Reading the interface of a minibinder for an LNS2/PITP domain-containing protein

The starting design is a 92-residue minibinder that sets three helices against a surface made mostly of loops. That surface belongs to its target, an LNS2/PITP domain-containing protein, shown here perhaps as a single domain.

Target sequence: MRSVLILLAALCCSGCSTLANEFVDAPMDHAKAVVFDIDGTLTPTPLSIWSVREAAAETVQHFANQGFTIFYVTARIPLFQWQIPGWLESNNFPTGNLYLTQNSEDRSDHARFKTRILNQLIEHGWVIERAFGDSSSDFKAYSAANLTQEQVFALLRQGSDQCQPGVWARCLTSWLEYLNAVNP

Starting design: MSRAERFAARAAELRERYRALFDYPERNRDGSPPSPEEQVDLRAMGMALAVIENPPEENPERHREILRRMLALAERRGFREIADLLREVLGL

Computed backbone of the complex, before any changes:
Amino acid sequence: MRSVLILLAALCCSGCSTLANEFVDAPMDHAKAVVFDIDGTLTPTPLSIWSVREAAAETVQHFANQGFTIFYVTARIPLFQWQIPGWLESNNFPTGNLYLTQNSEDRSDHARFKTRILNQLIEHGWVIERAFGDSSSDFKAYSAANLTQEQVFALLRQGSDQCQPGVWARCLTSWLEYLNAVNP
Amino acid sequence: MSRAERFAARAAELRERYRALFDYPERNRDGSPPSPEEQVDLRAMGMALAVIENPPEENPERHREILRRMLALAERRGFREIADLLREVLGL
Repeated sequence: MRSVLILLAALCCSGCSTLANEFVDAPMDHAKAVVFDIDGTLTPTPLSIWSVREAAAETVQHFANQGFTIFYVTARIPLFQWQIPGWLESNNFPTGNLYLTQNSEDRSDHARFKTRILNQLIEHGWVIERAFGDSSSDFKAYSAANLTQEQVFALLRQGSDQCQPGVWARCLTSWLEYLNAVNP
Repeated sequence: MSRAERFAARAAELRERYRALFDYPERNRDGSPPSPEEQVDLRAMGMALAVIENPPEENPERHREILRRMLALAERRGFREIADLLREVLGL
């Protein structure tokens, strides 16, 4: 019985991180990380979960090419979580490090859920140098995990007049704005 | 215009009509904050409209099952226009 469970876990190999939240220790010489929310951050709005923002994948890949480990942390409702790994792969995002709500407590308080994930990453030795989100629950979690204002960037939802309130360095209208202004 | 295109246009209209509610569920229609359960349900409604607006090519049977669950939710929450669209999409 344990052998069958181990084999099923092994079948969810690298690039397939949707079944359970897995935490690995940061390598001693490659501990820098970047955190991305998905809905509203990599997608145009929190509801447009099948679409991708222009230059989102390129931006995430740019961080990966600089040696950052990429963490996706999302409170997407369970009915639509299954499609995330395929959506990431099909749109050329780096895959593998996906963190999802696990229970009703996580779903009832998104900021607390994300704070717990970030604290666990930090406890495993990851150094979170940048974090991106679109909602106040993201920014609350980033602050609770001791990220500074300069480390946090908000994405303006398409169709909105302003980014949600929180502690962030800049309200980005697009990923191209980030690439051109912050990381030229 | 195909049936799928008419459904997508209706879904887009409904999503735009309820944009403030779906994108900012911290505010109810009467201005009070929604409960955590209501916030989940509102997001589910918006995602159901997004599926109708831009149907994914993969797993059509799974998406129909999800839409049936969203119909029951729309009926429970009183989103009559969303429920009407879901019935038509599902052939009910």

All structures and binding outcomes here are computer predictions, not measurements.

At the center, the binder's second helix lays Met47 against target Ile49, Arg76, Ile77 and Phe80, and Val51 against target Trp50 and Phe80. The third helix covers target Leu79, Phe80 and Trp82, while the first helix and the loop after it reach target Leu47, Arg157 and Ser160. Every mutation is in the binder, and each mutant is compared with its parent, the best design up to that point.

What do Arg15Pro and Asn54Asp do together? Arg15, in the first helix, has no steady target contact, and the loop residue Asn54 only grazes target Trp50. Predicted binding is much weaker, and the mutant cannot be placed reliably. Proline may disrupt the helix, though the two mutations are not tested apart.

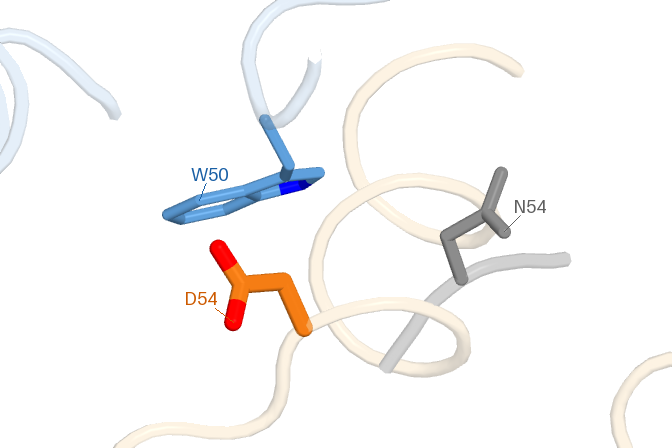
Asn54Asp near target Trp50, with the mutant laid onto the parent's pose, the old side chain gray, the new one orange and the target blue. Throughout, dashed lines are the polar contacts of just the one model drawn; a bond that most other predictions lack is treated as absent in the text.

How about Arg19Leu, Pro36His and Val40Phe? In the second helix, Pro36 rests on target Ser108 and Val40 brushes target Ile77, while Arg19 in the first just reaches target Gly159. This is a poorer predicted binder, with an uncertain pose. Two bulkier side chains might crowd this end of the second helix.

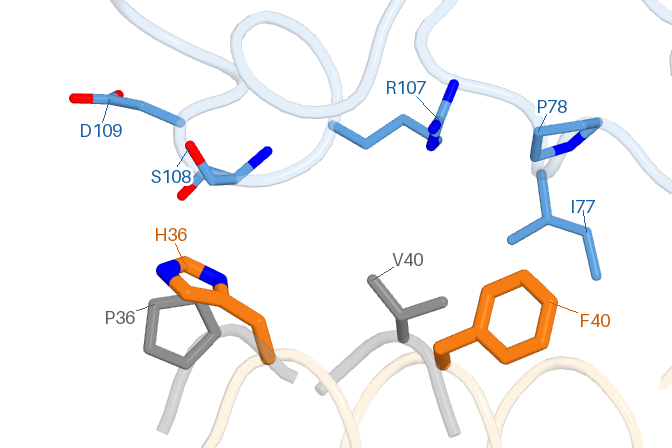
Pro36His and Val40Phe beside target Ile77, Arg107 and Ser108.

What follows from Asp23Glu, Tyr24Asp and Met45Ile? Where the first helix ends, Asp23 makes a backbone hydrogen bond to target Arg157, and Tyr24 hydrogen-bonds to target Ser160. Met45, in the second helix, has no lasting contact. Predicted binding is much stronger, and this mutant becomes the parent. Glu23 keeps the backbone bond, adds a hydrogen bond to target Thr45 and lies against target Pro46 and Leu47. Asp24 bonds to target Gln164, and Ile45 stays off the interface. Glutamate's extra reach plausibly helps, but the credit cannot be divided.

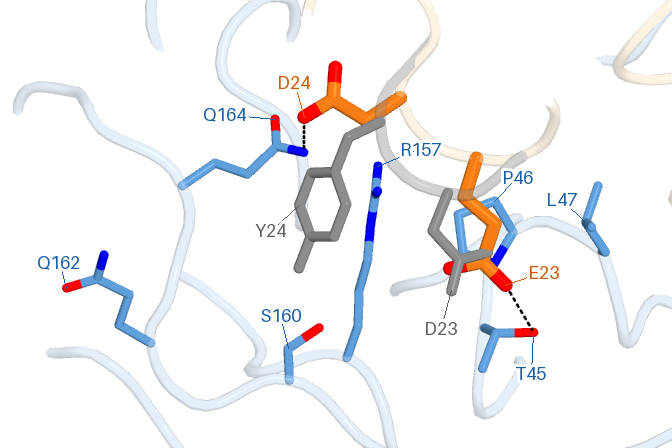
Asp23Glu and Tyr24Asp among target Thr45, Pro46, Leu47, Arg157, Ser160 and Gln164.

How does this parent take Arg19Phe, Pro36Val and Met70Arg? Arg19 has no steady partner here, Pro36 meets target Ser108, and Met70 in the third helix leans on target Leu79. The mutant is a far poorer predicted binder and finds no dependable pose. A charge beside leucine, or the loss of a proline that shapes the backbone, could be responsible.

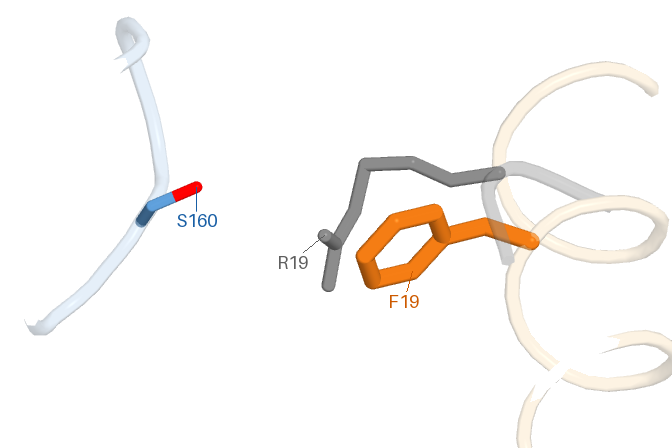
Arg19Phe near target Ser160, with the mutant laid onto the parent's pose.

What does Ile66Met do alone? Ile66 sits in the third helix against target Leu79, Phe80 and Trp82. Predicted binding comes out much weaker. Methionine touches the same residues, although binder His63 loses target Trp50. The patch may prefer isoleucine's compact, branched shape to a flexible chain that is also hydrophobic.

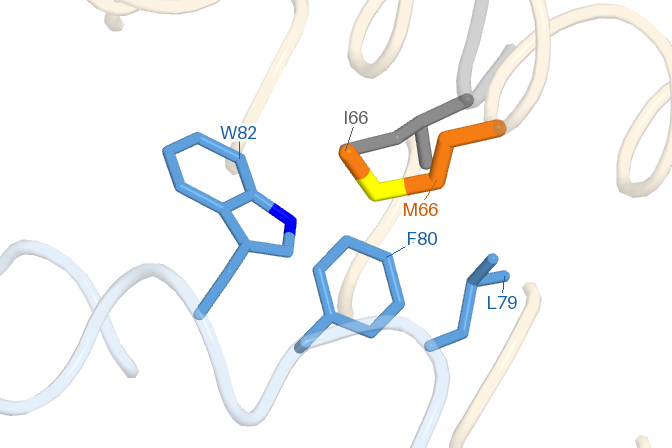
Ile66Met against target Leu79, Phe80 and Trp82.

And Pro34Ala? Pro34 lies in the loop before the second helix, without steady target contact. The result is a much better predicted binder, and it is carried forward. Ala34 is also off the interface, but binder Arg19 gains hydrogen bonds to target Ser160 and the backbone of target Gly159. Perhaps a more pliable loop lets the helices settle differently.

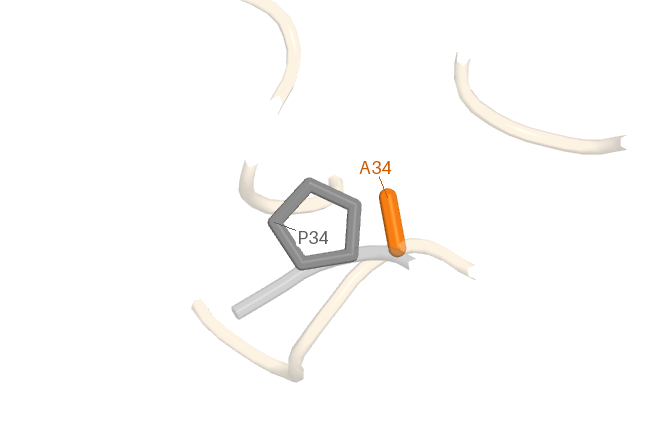
Pro34Ala, with no target residue near enough to draw.

What happens with Ala50Phe and Met70Val? Ala50, in the second helix, skims target Leu47, Ser48 and Ile49, and Met70 rests on target Leu79. Predicted binding is stronger, so both mutations join the parent. Phe50 lies along all three of those loop residues and reaches target Trp50, while Val70 hardly meets target Leu79. Binder Arg19 trades its hydrogen bonds for one to the backbone of target Gln158. The ring probably fills space that alanine leaves open, though its effect is not isolated.

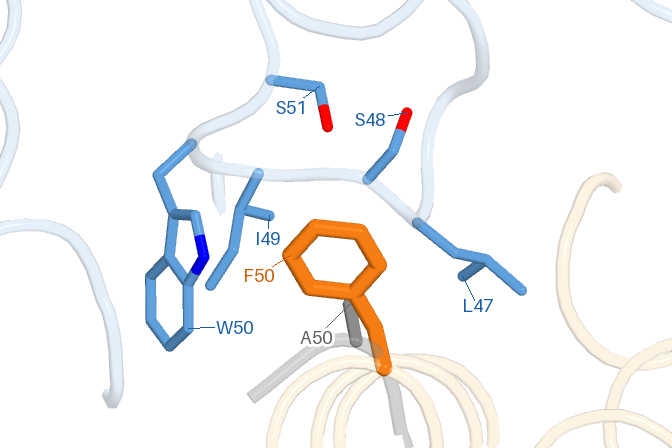
Ala50Phe along target Leu47, Ser48, Ile49 and Trp50.

Where do Asp24Thr and Arg62Trp lead? Asp24 now has a salt bridge to target Arg157 as well as its bond to target Gln164, and Arg62 in the third helix lies on target Trp82. They lead to weaker predicted binding. Thr24 hydrogen-bonds to both partners but carries no charge. Trp62 keeps its contact with target Trp82, while binder Asn59 loses its own. Giving up either the salt bridge or the pairing of a cation with an aromatic ring could explain the drop.

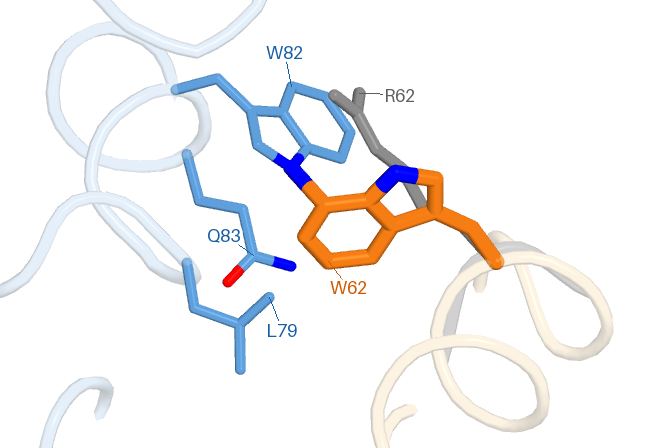
Arg62Trp beside target Leu79, Trp82 and Gln83.

What about Arg19Met, Glu23Gln and Arg62Met? Arg19 bonds to the backbone of target Gln158, and Arg62 covers target Trp82. Glu23 touches target Pro46 and Leu47 and forms a salt bridge with target Arg157. Predicted binding is far weaker, and the binder shifts. Met62 still meets the tryptophan, but Met19 and Gln23 hold nothing steadily. Binder Glu26 takes over the salt bridge, apparently without making up for the lost polar anchors.

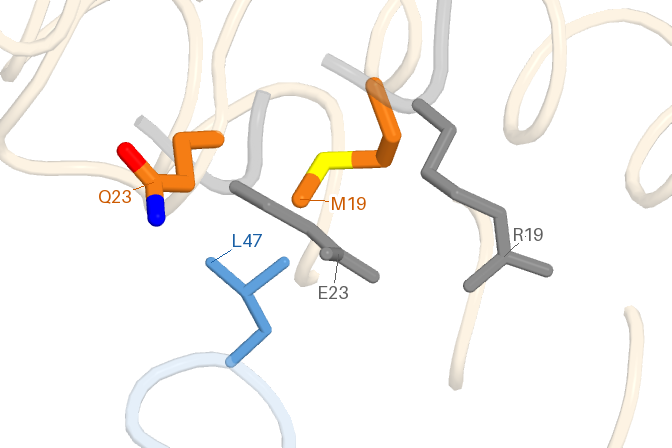
Glu23Gln and Arg19Met near target Leu47, with the parent laid onto the mutant's pose.

How does Val40Arg fare? Val40 sits against target Ile77. Predicted binding is about the same. Arg40 keeps that contact and extends to target Arg107, where repulsion between like charges may cancel the added packing. The parent keeps its valine.

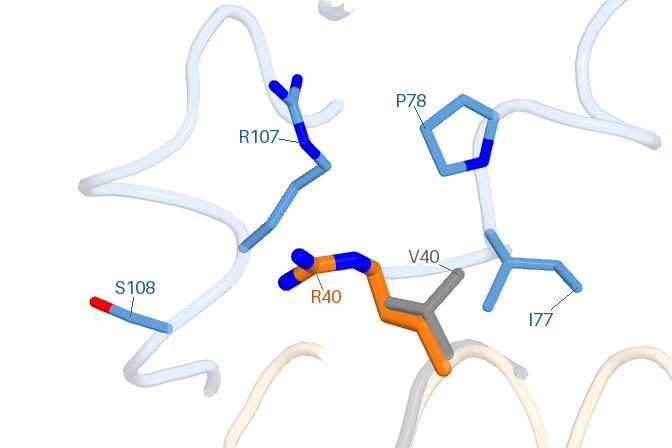
Val40Arg beside target Ile77 and Arg107.

What comes of Phe22Leu, Met47Trp and Phe50Ala? Phe22, in the first helix, touches target Leu47. Met47 nestles among target Leu47, Ile49, Ile77 and Phe80, and Phe50 spans target Leu47 through Trp50. The mutant is a poorer predicted binder. Trp47 adds contacts, including a hydrogen bond to the backbone of target Pro46, but Leu22 and Ala50 scarcely reach the target, and binder Val51 loses target Phe80. A larger central residue seems not to repay the thinner packing around it.

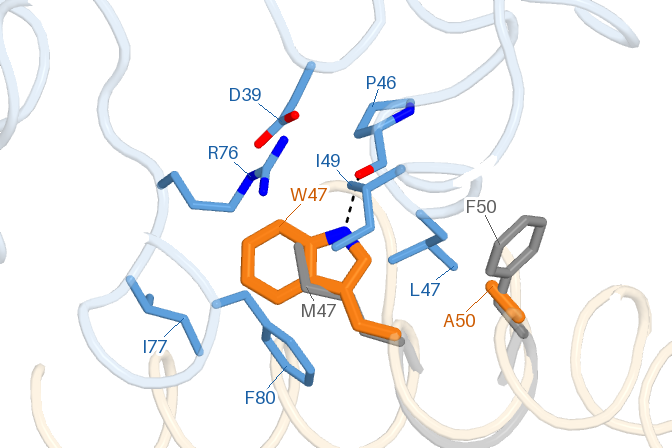
Met47Trp and Phe50Ala with target Pro46, Leu47, Ile49, Ile77 and Phe80.

How do Phe50Tyr, Arg62Asp and His63Arg compare? Phe50 covers the target loop from Leu47 to Trp50, Arg62 meets target Trp82, and neighboring His63 touches both tryptophans. Predicted binding is weaker. Tyr50 retains only target Leu47 and Ser48, Asp62 grazes target Trp82, and Arg63 has no stable contact. Reduced coverage of the tryptophans is a likely cause.

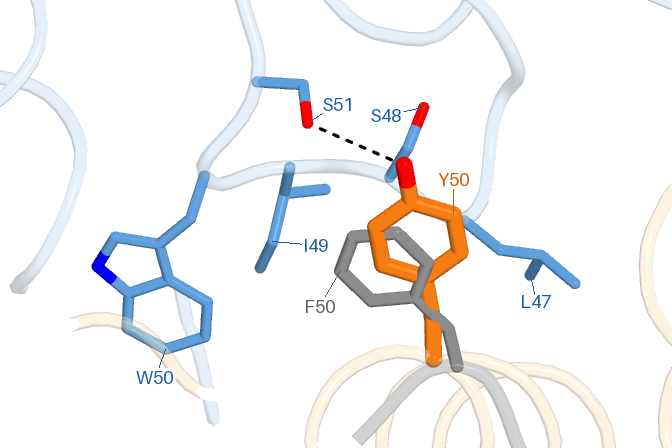
Phe50Tyr next to target Leu47, Ser48, Ile49 and Trp50.

What if Met47Trp and Phe50Ala come with Ile66Val? Met47 and Phe50 share target Leu47 and Ile49, and Ile66 contacts target Leu79, Phe80 and Trp82. This makes a much poorer predicted binder. Trp47 again bonds to the backbone of target Pro46, Ala50 again offers little, and the shorter Val66 misses target Trp82. The drop is steeper than with Phe22Leu as the third mutation, which suggests that position 66 needs an exact fit.

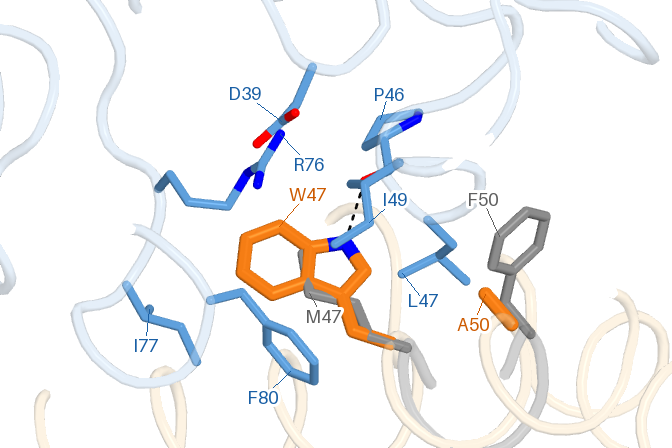
Met47Trp and Phe50Ala amid target Pro46, Leu47, Arg76, Ile77 and Phe80.

What is the effect of Val40Leu, Met47Tyr and Arg62Gln? Val40 touches target Ile77, Met47 fills the hydrophobic center, and Arg62 lies on target Trp82. Much weaker binding is predicted. Leu40 reaches target Arg107, Tyr47 hydrogen-bonds to target Asp39, and Gln62 stays on the tryptophan. However, binder Arg15 and Phe22 both lose target Leu47, and binder Asn59 loses target Trp82. The new contacts may come at the expense of the wider fit.

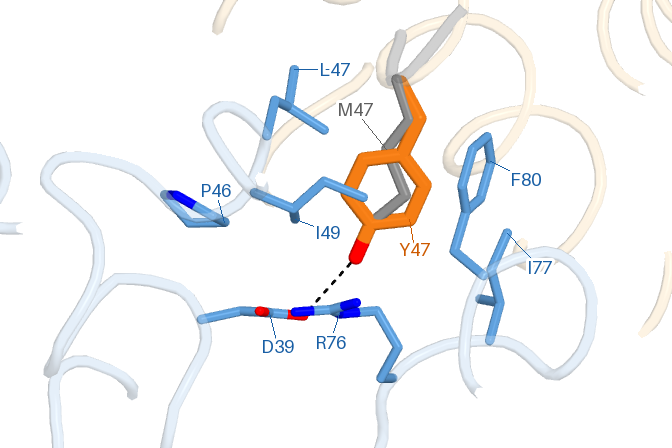
Met47Tyr among target Asp39, Leu47, Ile49, Ile77 and Phe80.

And the pair Phe50Arg and Val51Phe? Phe50 lines target Leu47 through Trp50, and Val51 touches target Trp50 and Phe80. Predicted binding is essentially unchanged, and the parent stays. Arg50 holds target Leu47 and Ser48, Phe51 meets target Trp50, and binder His63 now hydrogen-bonds to that tryptophan instead of packing against it. A ring at 51 may compensate for the one removed from 50.

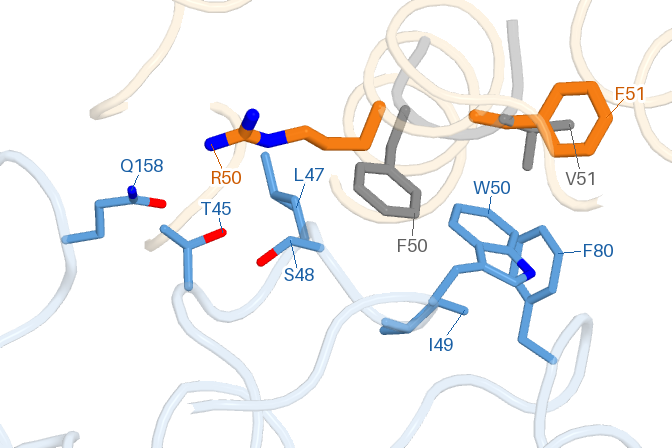
Phe50Arg and Val51Phe near target Leu47, Ser48, Trp50 and Phe80.

What does Arg69Leu bring? Arg69, in the third helix, rests on target Leu79. The mutant is about level with the parent in predicted binding and is not kept. Leu69 only brushes that leucine, suggesting that this contact contributes little.

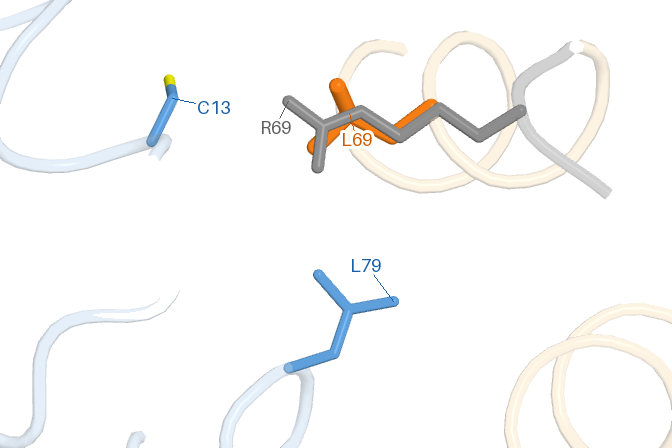
Arg69Leu with target Cys13 and Leu79.

How do Arg43Phe, Phe50Thr and Arg62Glu play out? Arg43, in the second helix, leans on target Ile77, Phe50 covers target Leu47 through Trp50, and Arg62 sits on target Trp82. Predicted binding is far weaker. Phe43 adds target Pro46 and Leu47, and Thr50 bonds to the backbone of target Leu47 but leaves the rest of that loop. Glu62 turns up against target Ser3 and Val4 instead. Lost packing on both tryptophans probably outweighs the gains.

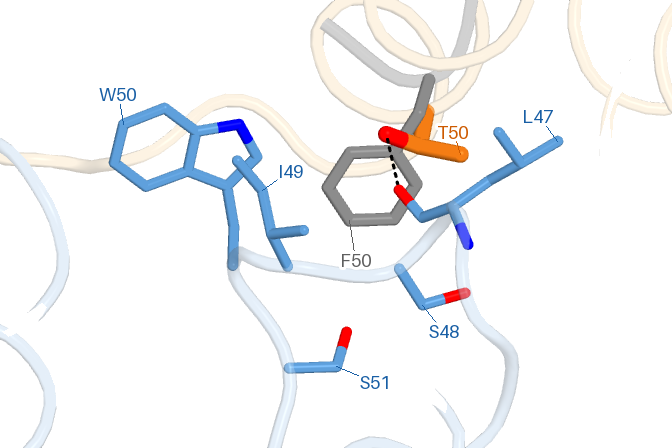
Phe50Thr beside target Leu47, Ser48, Ile49 and Trp50.

What happens with Ala44Val? Ala44, in the second helix, lightly touches target Ile77, Leu79 and Phe80. The mutant is a poorer predicted binder. Val44 presses on target Ile77, while binder Val40 loses it. Even this small increase in bulk may prop the helix away from the surface.

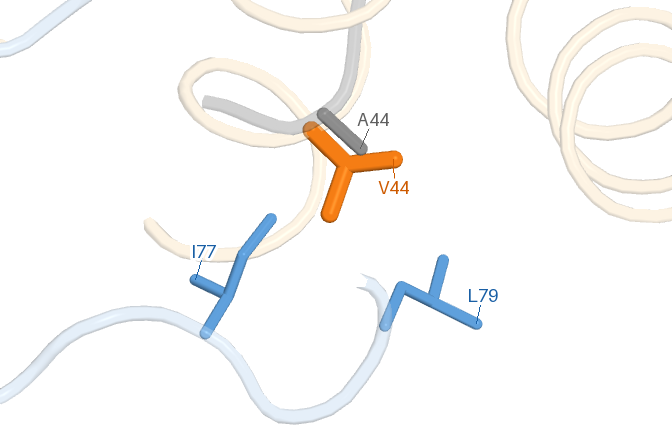
Ala44Val near target Ile77 and Leu79.

The best design overall carries Asp23Glu, Tyr24Asp, Pro34Ala, Met45Ile, Ala50Phe and Met70Val. It is a far better predicted binder than the start, with a confidently modelled interface.

Final design: MSRAERFAARAAELRERYRALFEDPERNRDGSPASPEEQVDLRAIGMALFVIENPPEENPERHREILRRVLALAERRGFREIADLLREVLGL

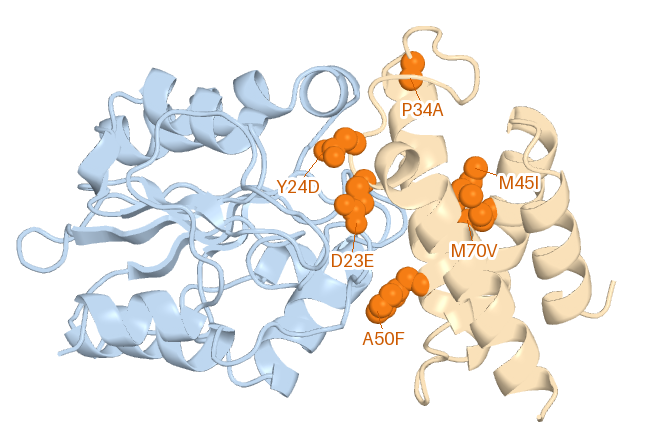
The final complex, with the target pale blue, the binder pale orange and side chains that differ from the start as orange spheres.

For this target, the predictions favor a closely fitted hydrophobic center. On the binder, that means flexible Met47 among target Leu47, Ile49, Ile77 and Phe80, branched Ile66 on target Leu79, Phe80 and Trp82, and a small alanine at 44. They also favor covering both target tryptophans, with phenylalanine at binder position 50 (or perhaps 51) for Trp50, and binder Asn59, Arg62 and His63 around Trp82. At the polar edge, the preferred arrangement has acidic binder residues at 23 and 24 facing target Arg157, with binder Arg19 bonding to the nearby target backbone. Away from the interface, alanine is favored over proline at binder position 34, while 40 and 69 allow some variation.

The clearest things to avoid, each tested alone, are methionine at 66 and valine at 44. The predictions also disfavor large aromatics at 47, proline within the first helix, and replacing binder Arg19, Pro36 or Arg62, though that evidence comes only from combined mutations. Across these mutants, an extra hydrogen bond does not improve predicted binding when the surrounding packing is lost.